Substitutions in a minibinder against the protease Prp

The target was the ribosomal processing cysteine protease Prp from Eubacteriales.

Target sequence: MRNSRRTVPEIRGIRAVIEKRGETYLGFQTNGHAYFAPSGQDIVCAAVSMISIQTVNAIEALTTSAVTAEVKDGCLTCRLQTDSPEAQLLFKSYELGLNMILQEYGAQYIQIEYREV

Starting binder, 90 residues: GSKTLKAIFLANAIVFLMLAGKKGMTAEEAVEIFKKQLERIEKKLGGKHKEFEKYSKEIYEALKELVKKHKGDHEKIAEELAERLKKLAQ

Predicted structure:
């Protein structure tokens, strides 16, 4: 029987992975595209970009924590180097923002995963 | 739609102001830093997200208005932003 080659994962849209150890946030990875609307009109992508980049910026500007952020191959990776209660609050705000987007648009555009590290 | 993006801008502004106040940063300084951070995000998006640009301008003007209204009181500014966020959910 003829089978086409497949490398396509089931998941389309944005994949956001929150990295934790127990209840402590240690970072996140955001990757992919929502495909909600054409480029320049995709408010799901814009909302995810806003909360992802702003979280890194706010940790750097308002807390004593050191954080690293890298964009490679369309994947934004944020890792907390030193912790603070204020950085933890900002990660919680990030998580809530992701859940707001998920609740509004649905799993076809964004999925939230957790990784124990 | 656009309600979710507005809500995200409001929520991020609330947390930013509360933490700025805890750090001892003035509300005026915090608003300008927040604006610069939003501008960097706009540049990264390449101007392709017109709604982002619209709400970035709107939140900045609202923050300037609220700083004047509440005489730089971080908590009162954040409380009014929270009231606006609640109204979006209605």
């Amino acid at each position: 029987m003829r089978n086409s080659r497949r490398t396509v994962p089931e998941i389309r849209g944005i994949r956001a992975v929150i990295e934790k150890r127990g209840e402590t946030y240690l970072g996140f990875q955001t990757n992919g595209h929502a495909y909600f609307a054409p480029s320049g009109q995709d408010i799901v992508c814009a909302a995810v970009s806003m909360i992802s980049i702003q979280t890194v910026n706010a940790i750097e500007a308002l807390t004593t924590s050191a954080v690293t952020a890298e964009v490679k191959d369309g994947c934004l990776t944020c890792r907390l180097q030193t912790d603070s209660p204020e950085a933890q609050l900002l990660f919680k705000s990030y998580e809530l923002g992701l859940n707001m987007i998920l609740q509004e648009y649905g799993a076809q555009y964004i999925q939230i995963e957790y990784r124990e590290v | 739609g656009s309600k979710t993006l507005k809500a995200i801008f409001l929520a991020n502004a609330i947390v930013f102001l509360m933490l700025a106040g805890k750090k001892g940063m003035t509300a005026e300084e915090a608003v300008e830093i927040f604006k610069k951070q939003l501008e960097r995000i706009e540049k990264k998006l390449g101007g392709k997200h017109k709604e982002f640009e619209k709400y970035s301008k709107e939140i900045y003007e609202a923050l300037k208005e609220l700083v004047k209204k509440h005489k730089g009181d971080h908590e009162k500014i954040a409380e009014e932003l929270a009231e606006r966020l609640k109204k979006l959910a209605q």

Every structure and outcome here was predicted by a structural model, and although the effects are likely, none was verified by measurement.

I'd call the first mutant, I41→L + F52→Y, a heavy loser for predicted binding. In the binder's second helix, I41 had rested against target M50, I53 and Q54, and leucine traded Q54 for S49. Y52, in the third helix, still met target M50, but binder I8 lost target M50 and I51. That loosening of greasy contacts may explain the drop, though neither substitution can be singled out.

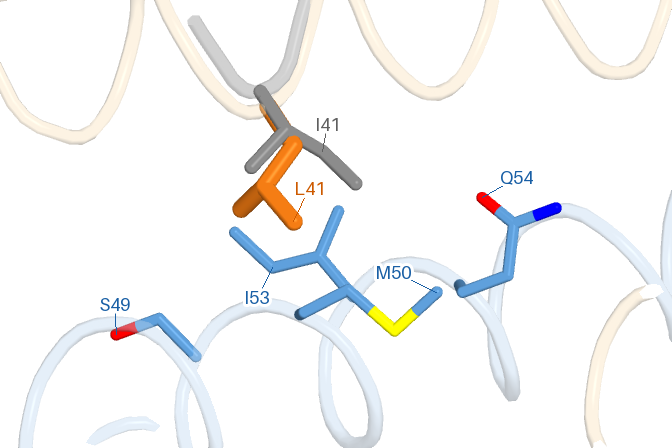
I41→L beside target S49, M50, I53 and Q54, with the old side chain in gray, the new one in orange and the target in blue. Each close-up shows one of several predicted models, with close polar atoms joined by dashes; only those that persist from model to model count as bonds in the text.

When T4→Y + F16→L went into the starting binder, predicted affinity fell sharply. Both sit in the first helix, where T4 had touched target I101, E104 and Y105, and F16 had covered target A58 and L62. The model could not place this mutant reliably, so crowding by the tyrosine and loss of the phenylalanine's broad face are only guesses.

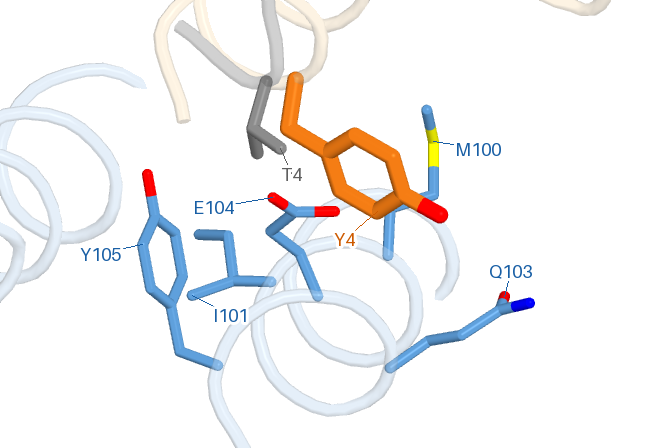
T4→Y near target M100, I101, Q103, E104 and Y105.

For L5→R + E51→L, the computed change in binding was a large decrease. Binder L5, in the first helix, had lain against target A47, and binder E51, in the third, against target I43. No dependable pose emerged. A charged arginine would be an awkward partner for an alanine's methyl group, but the leucine could also have been responsible.

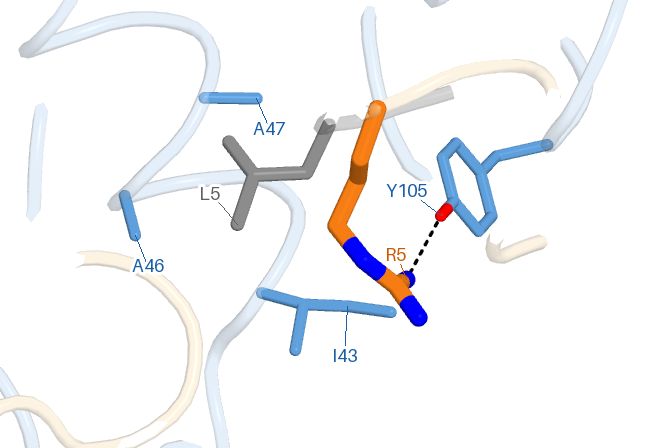
L5→R near target I43, A46, A47 and Y105.

The modelled outcome of Q37→Y + F52→W was a far less stable complex. From the binder's second helix, Q37 had hydrogen-bonded to target Q54 and the backbone of N57, while binder F52 had leaned on target M50. Both replacements are bulkier and may not have fitted, although the docking was too uncertain to show it.

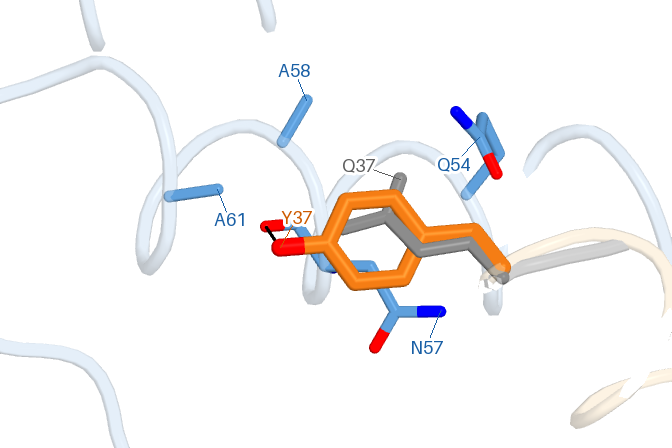
Q37→Y near target Q54, N57, A58 and A61.

Following I41→V + K48→Y, the target was predicted to be bound much worse than by the current lead, still the starting design. The shorter valine kept target M50 and I53 but gave up Q54. In the binder loop after the second helix, K48 had made a backbone hydrogen bond with target G40, whereas tyrosine only rested against target S39 and G40. Binder I8 also slipped off target A47 and M50, so the cost may have been spread across the interface.

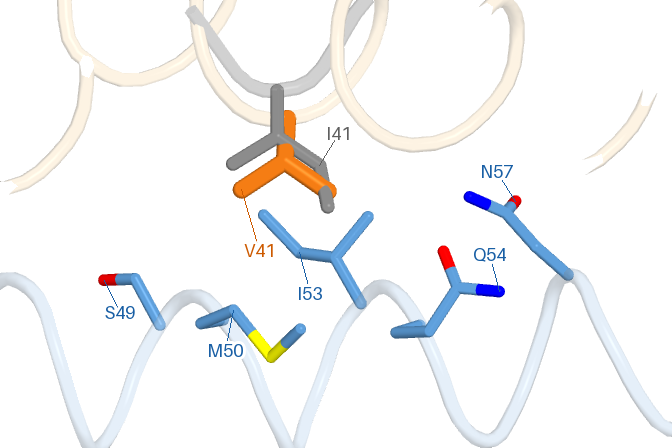
I41→V with target S49, M50, I53, Q54 and N57.

L19→Y + A20→M yielded a binder expected to grip the target far less firmly. Late in the binder's first helix, L19 had nestled among target L62, E86, L89 and L90, while A20 only grazed L62. Enlarging two neighbors at once could have overfilled this leucine-rich patch, but there was no trustworthy pose to confirm that.

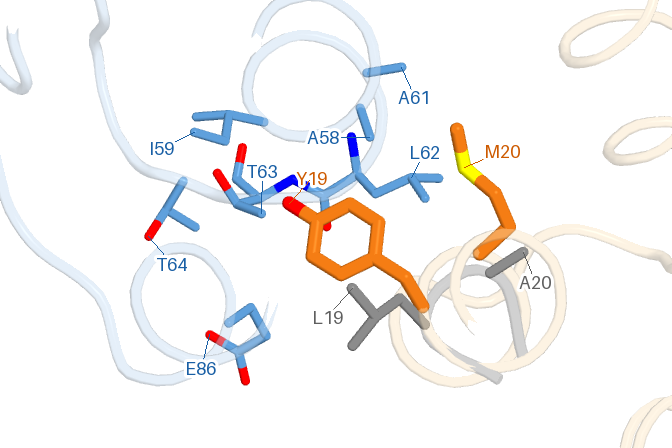
L19→Y + A20→M laid onto the earlier design's pose, near target A58, A61, L62 and E86.

I'd count L19→M + H49→T as a big loss for modelled binding. Methionine kept target E86 and L90 but missed L62 and L89, and the salt bridge from binder K22 to target E86 disappeared. In the binder's loop, threonine touched target D42 and A46 but lacked the histidine's hydrogen bond to the D42 backbone. Both ends of the interface gave something up, and either could have mattered.

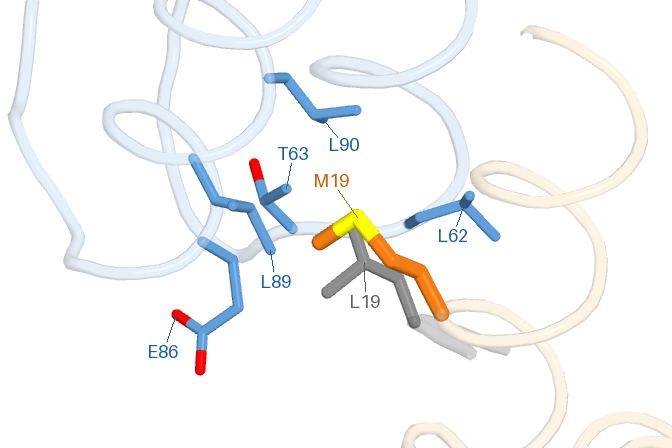
L19→M beside target L62, T63, E86, L89 and L90.

With F34→A + K50→E in the binder, computed affinity dropped steeply. F34, in the second helix, had lain against target Q54, and K50, in the third, had only brushed target G40. Alanine removes a whole ring, which may also have supported the binder's own fold, and glutamate reverses a charge. With the pose unresolved, the cause stayed open.

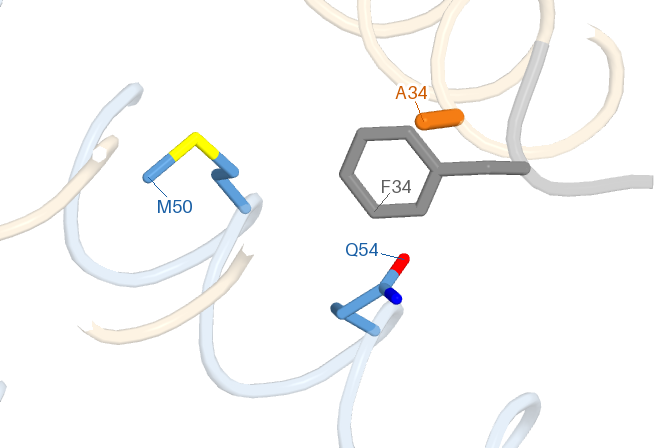
F34→A near target M50 and Q54.

The predicted change for G1→A + Q37→E was a marked decrease in binding. The backbone of binder G1 had hydrogen-bonded to target E104 and Y105, and alanine made no lasting contact. E37 stayed against target N57 but lost the bonds to Q54 and the N57 backbone. A charged glutamate side chain cannot donate a hydrogen bond as glutamine does, which may be part of the explanation.

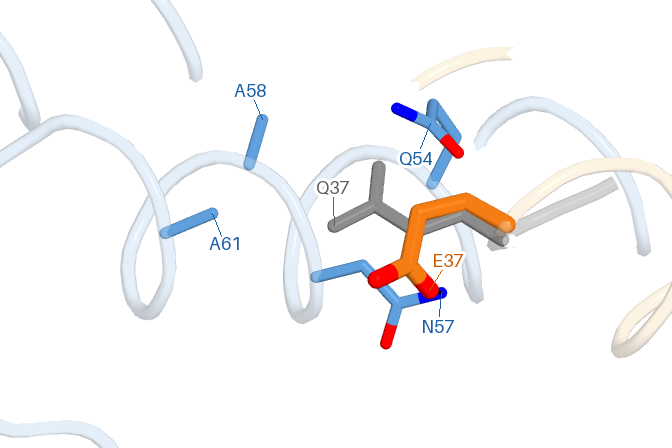
Q37→E facing target Q54, N57, A58 and A61.

F16→M + E51→W strongly destabilized the modelled complex. Methionine held target L62 but not A58, while tryptophan added target A46 to the existing contact with I43. Along the binder's first helix, T4 exchanged target Y105 for M100, I8 lost target A47, and N12 lost target M50. The added bulk apparently did not make up for a less well seated helix.

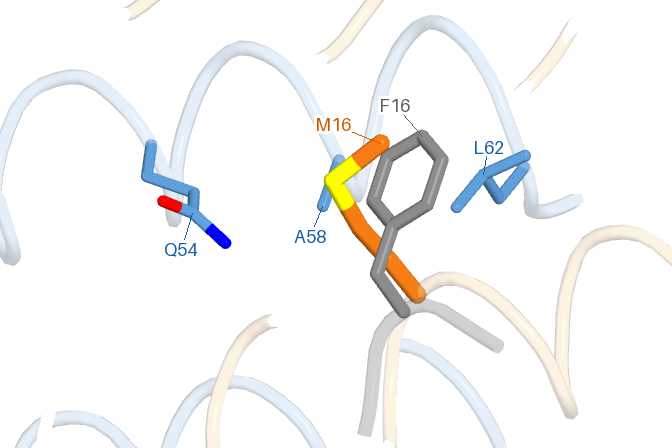
F16→M beside target Q54, A58 and L62.

After I8→L + I41→V, the target was predicted to be bound better than by the current lead. In the binder's first helix, leucine kept target A47, I51 and I101, left M50, and reached G97 and M100. Its branch lies farther from the backbone than isoleucine's, which may suit this hydrophobic hollow. V41 again held target M50 and I53. Binder R40 gained a hydrogen bond to target N57 and binder L45 met target A46, although binder K23 lost its bond to target A61 and binder L38 left target M50.

Valine had fared badly alongside K48→Y, so its partner evidently mattered, but leucine was never tested alone. Both substitutions were carried forward as the current lead.

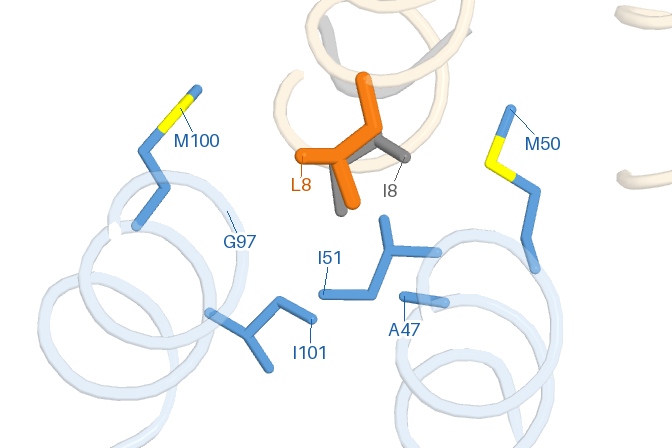
I8→L among target A47, M50, I51, G97, M100 and I101.

S2→A + Q37→S gave a binder predicted to grip more firmly than that lead. Binder S2 had only skimmed target I43 and Y105, and alanine, a good helix former, skimmed just I43. S37 kept the hydrogen bond to target Q54 and the contact with N57, without the bond to its backbone. Binder V41 now touched target S49, and binder K44 hydrogen-bonded to it. Perhaps the small serine let the second helix settle closer, though the alanine may have contributed. Both joined the current lead.

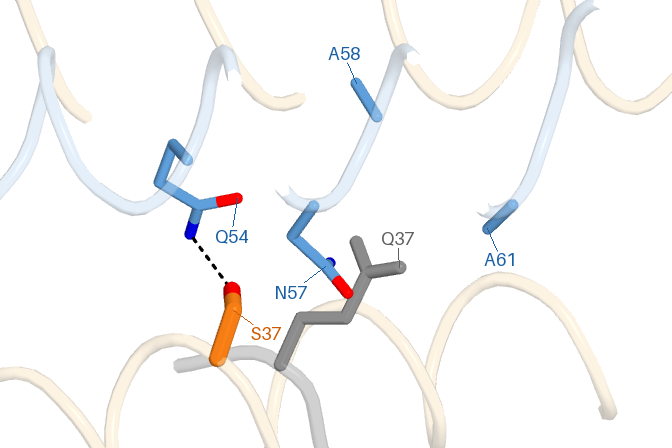
Q37→S facing target Q54, N57, A58 and A61.

I'd call L5→F + L45→Y a serious setback for predicted binding. F5 added target A46 to the leucine's I43 and A47. In the binder's second helix, L45 had touched only target A46, while tyrosine lay against and hydrogen-bonded to target C45, A46 and S49. However, binder K44 lost its bond to S49, binder F52 left A46, and binder T4 left target Y105. The rings may have displaced useful neighbors, but the contacts do not account for so large a fall.

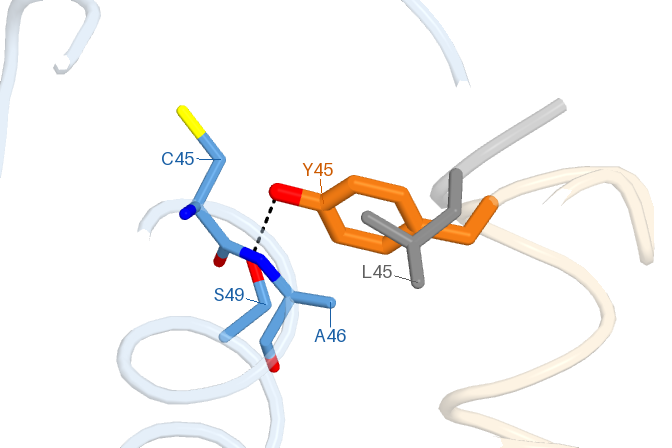
L45→Y beside target C45, A46 and S49.

When F16→Y + V41→A went into the current lead, predicted affinity roughly held. Tyrosine preserved the ring's contacts with target A58 and L62 and added hydrogen bonds to N57 and the backbones of Q54 and A58. Alanine kept target I53 and made a backbone bond to S49, but lost M50, and the bond from binder K44 to S49 went too. Polar gains may have offset those losses. Neither substitution was kept.

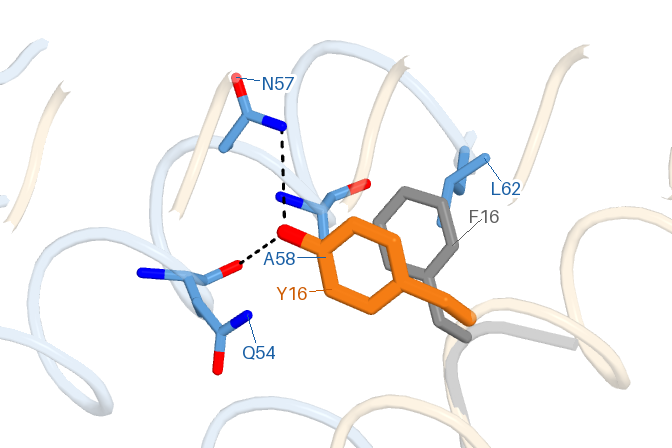
Position 16 with F16→Y, beside target Q54, N57, A58 and L62.

For A20→V + V41→I, computed binding showed a large decrease. Binder A20 had been at the fringe of target L62, and binder V41 had fitted against target S49, M50 and I53. The model found no convincing placement. Isoleucine had been accommodated in the starting design, so either the branched valine at 20 was disruptive or the revised interface no longer had room at 41.

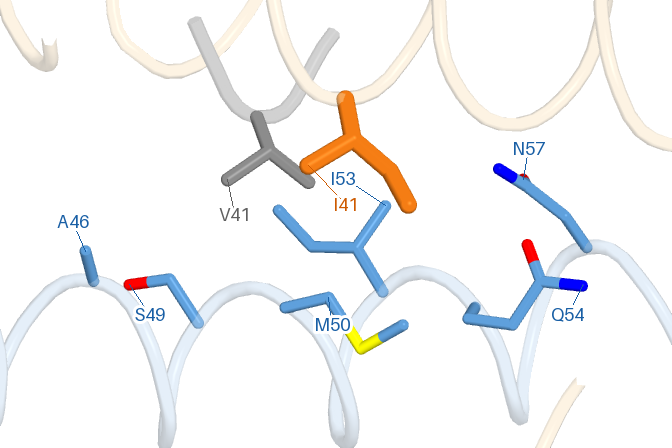
V41→I near target A46, S49, M50, I53, Q54 and N57.

H49→N + F52→Y left the modelled complex about as stable as the current lead's. Binder H49 had spanned target G40, Q41, D42 and A46. Asparagine gave up A46 but kept the hydrogen bond to the D42 backbone and added bonds to the backbones of G40 and Q41. Y52 met target A46 and M50 just as phenylalanine had. Each seemed able to do its predecessor's job, and the lead stayed as it was.

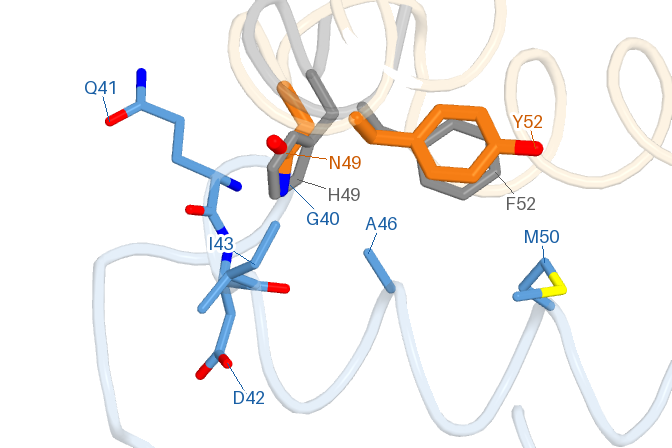
H49→N + F52→Y with target G40, Q41, D42, I43, A46 and M50.

Following F16→Y + L45→F, the target was expected to be bound about as well as by the current lead. Y16 again kept target A58 and L62 while hydrogen-bonding to N57 and the Q54 backbone. F45 extended the leucine's contact with target A46 to C45 and S49. Meanwhile, binder G1 lost its bond to target E104 and binder K44 left target I53. The extra contacts brought no net predicted gain, and this pair was not kept.

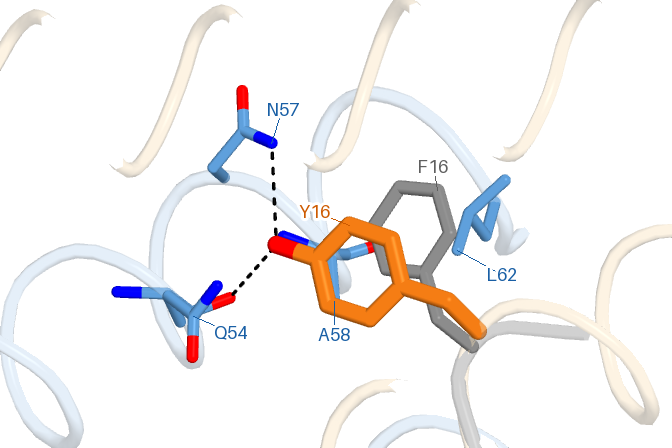
F16→Y next to target Q54, N57, A58 and L62.

The best design overall carried S2→A + I8→L + Q37→S + I41→V. It was predicted to bind better than the starting design, and the model was confident of its interface.

Final sequence: GAKTLKALFLANAIVFLMLAGKKGMTAEEAVEIFKKSLERVEKKLGGKHKEFEKYSKEIYEALKELVKKHKGDHEKIAEELAERLKKLAQ

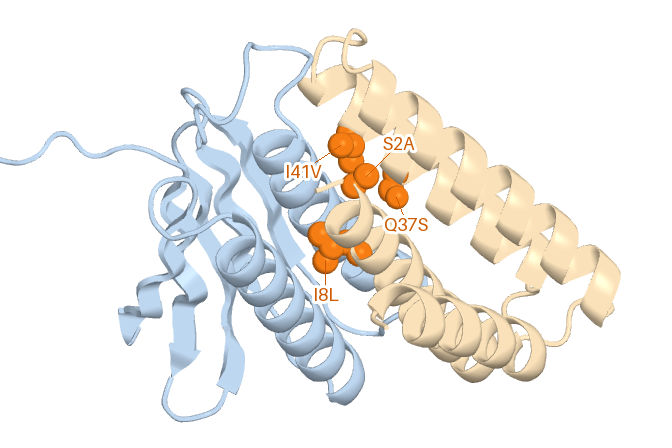
The whole final complex, with the target in pale blue, the binder in pale orange and the side chains that differ from the start as orange spheres.

The predictions favor a binder that covers Prp's greasy helical surface with closely fitted hydrophobic side chains. In the first helix, that means leucine at binder position 5 against target I43 and A47, at 8 against target I51, G97, M100 and I101, and at 19 among target L62, L89 and L90. Position 16 seems to want a ring, phenylalanine or tyrosine, over target A58 and L62. Binder F9, V41 and F52 gather around target M50, with tyrosine tolerable at 52, while binder F34 rests on target Q54 and binder L45 on target A46.

Around these, the model favors a small polar residue at binder 37 that bonds to target Q54, and a histidine or asparagine at binder 49 that bonds to the backbone of target D42. The best design also linked binder G1 to target E104 and Y105, binder K22 to target E86, and binder K44 to target S49.

Since every substitution came with a partner, the warnings are tentative. The predictions argue against larger residues at binder positions 4, 5, 19 and 20, against removing the rings at 16 and 34, and against tyrosine or glutamate at 37. Additional contacts alone did not raise predicted affinity, and both improvements came from replacements of the same size or smaller.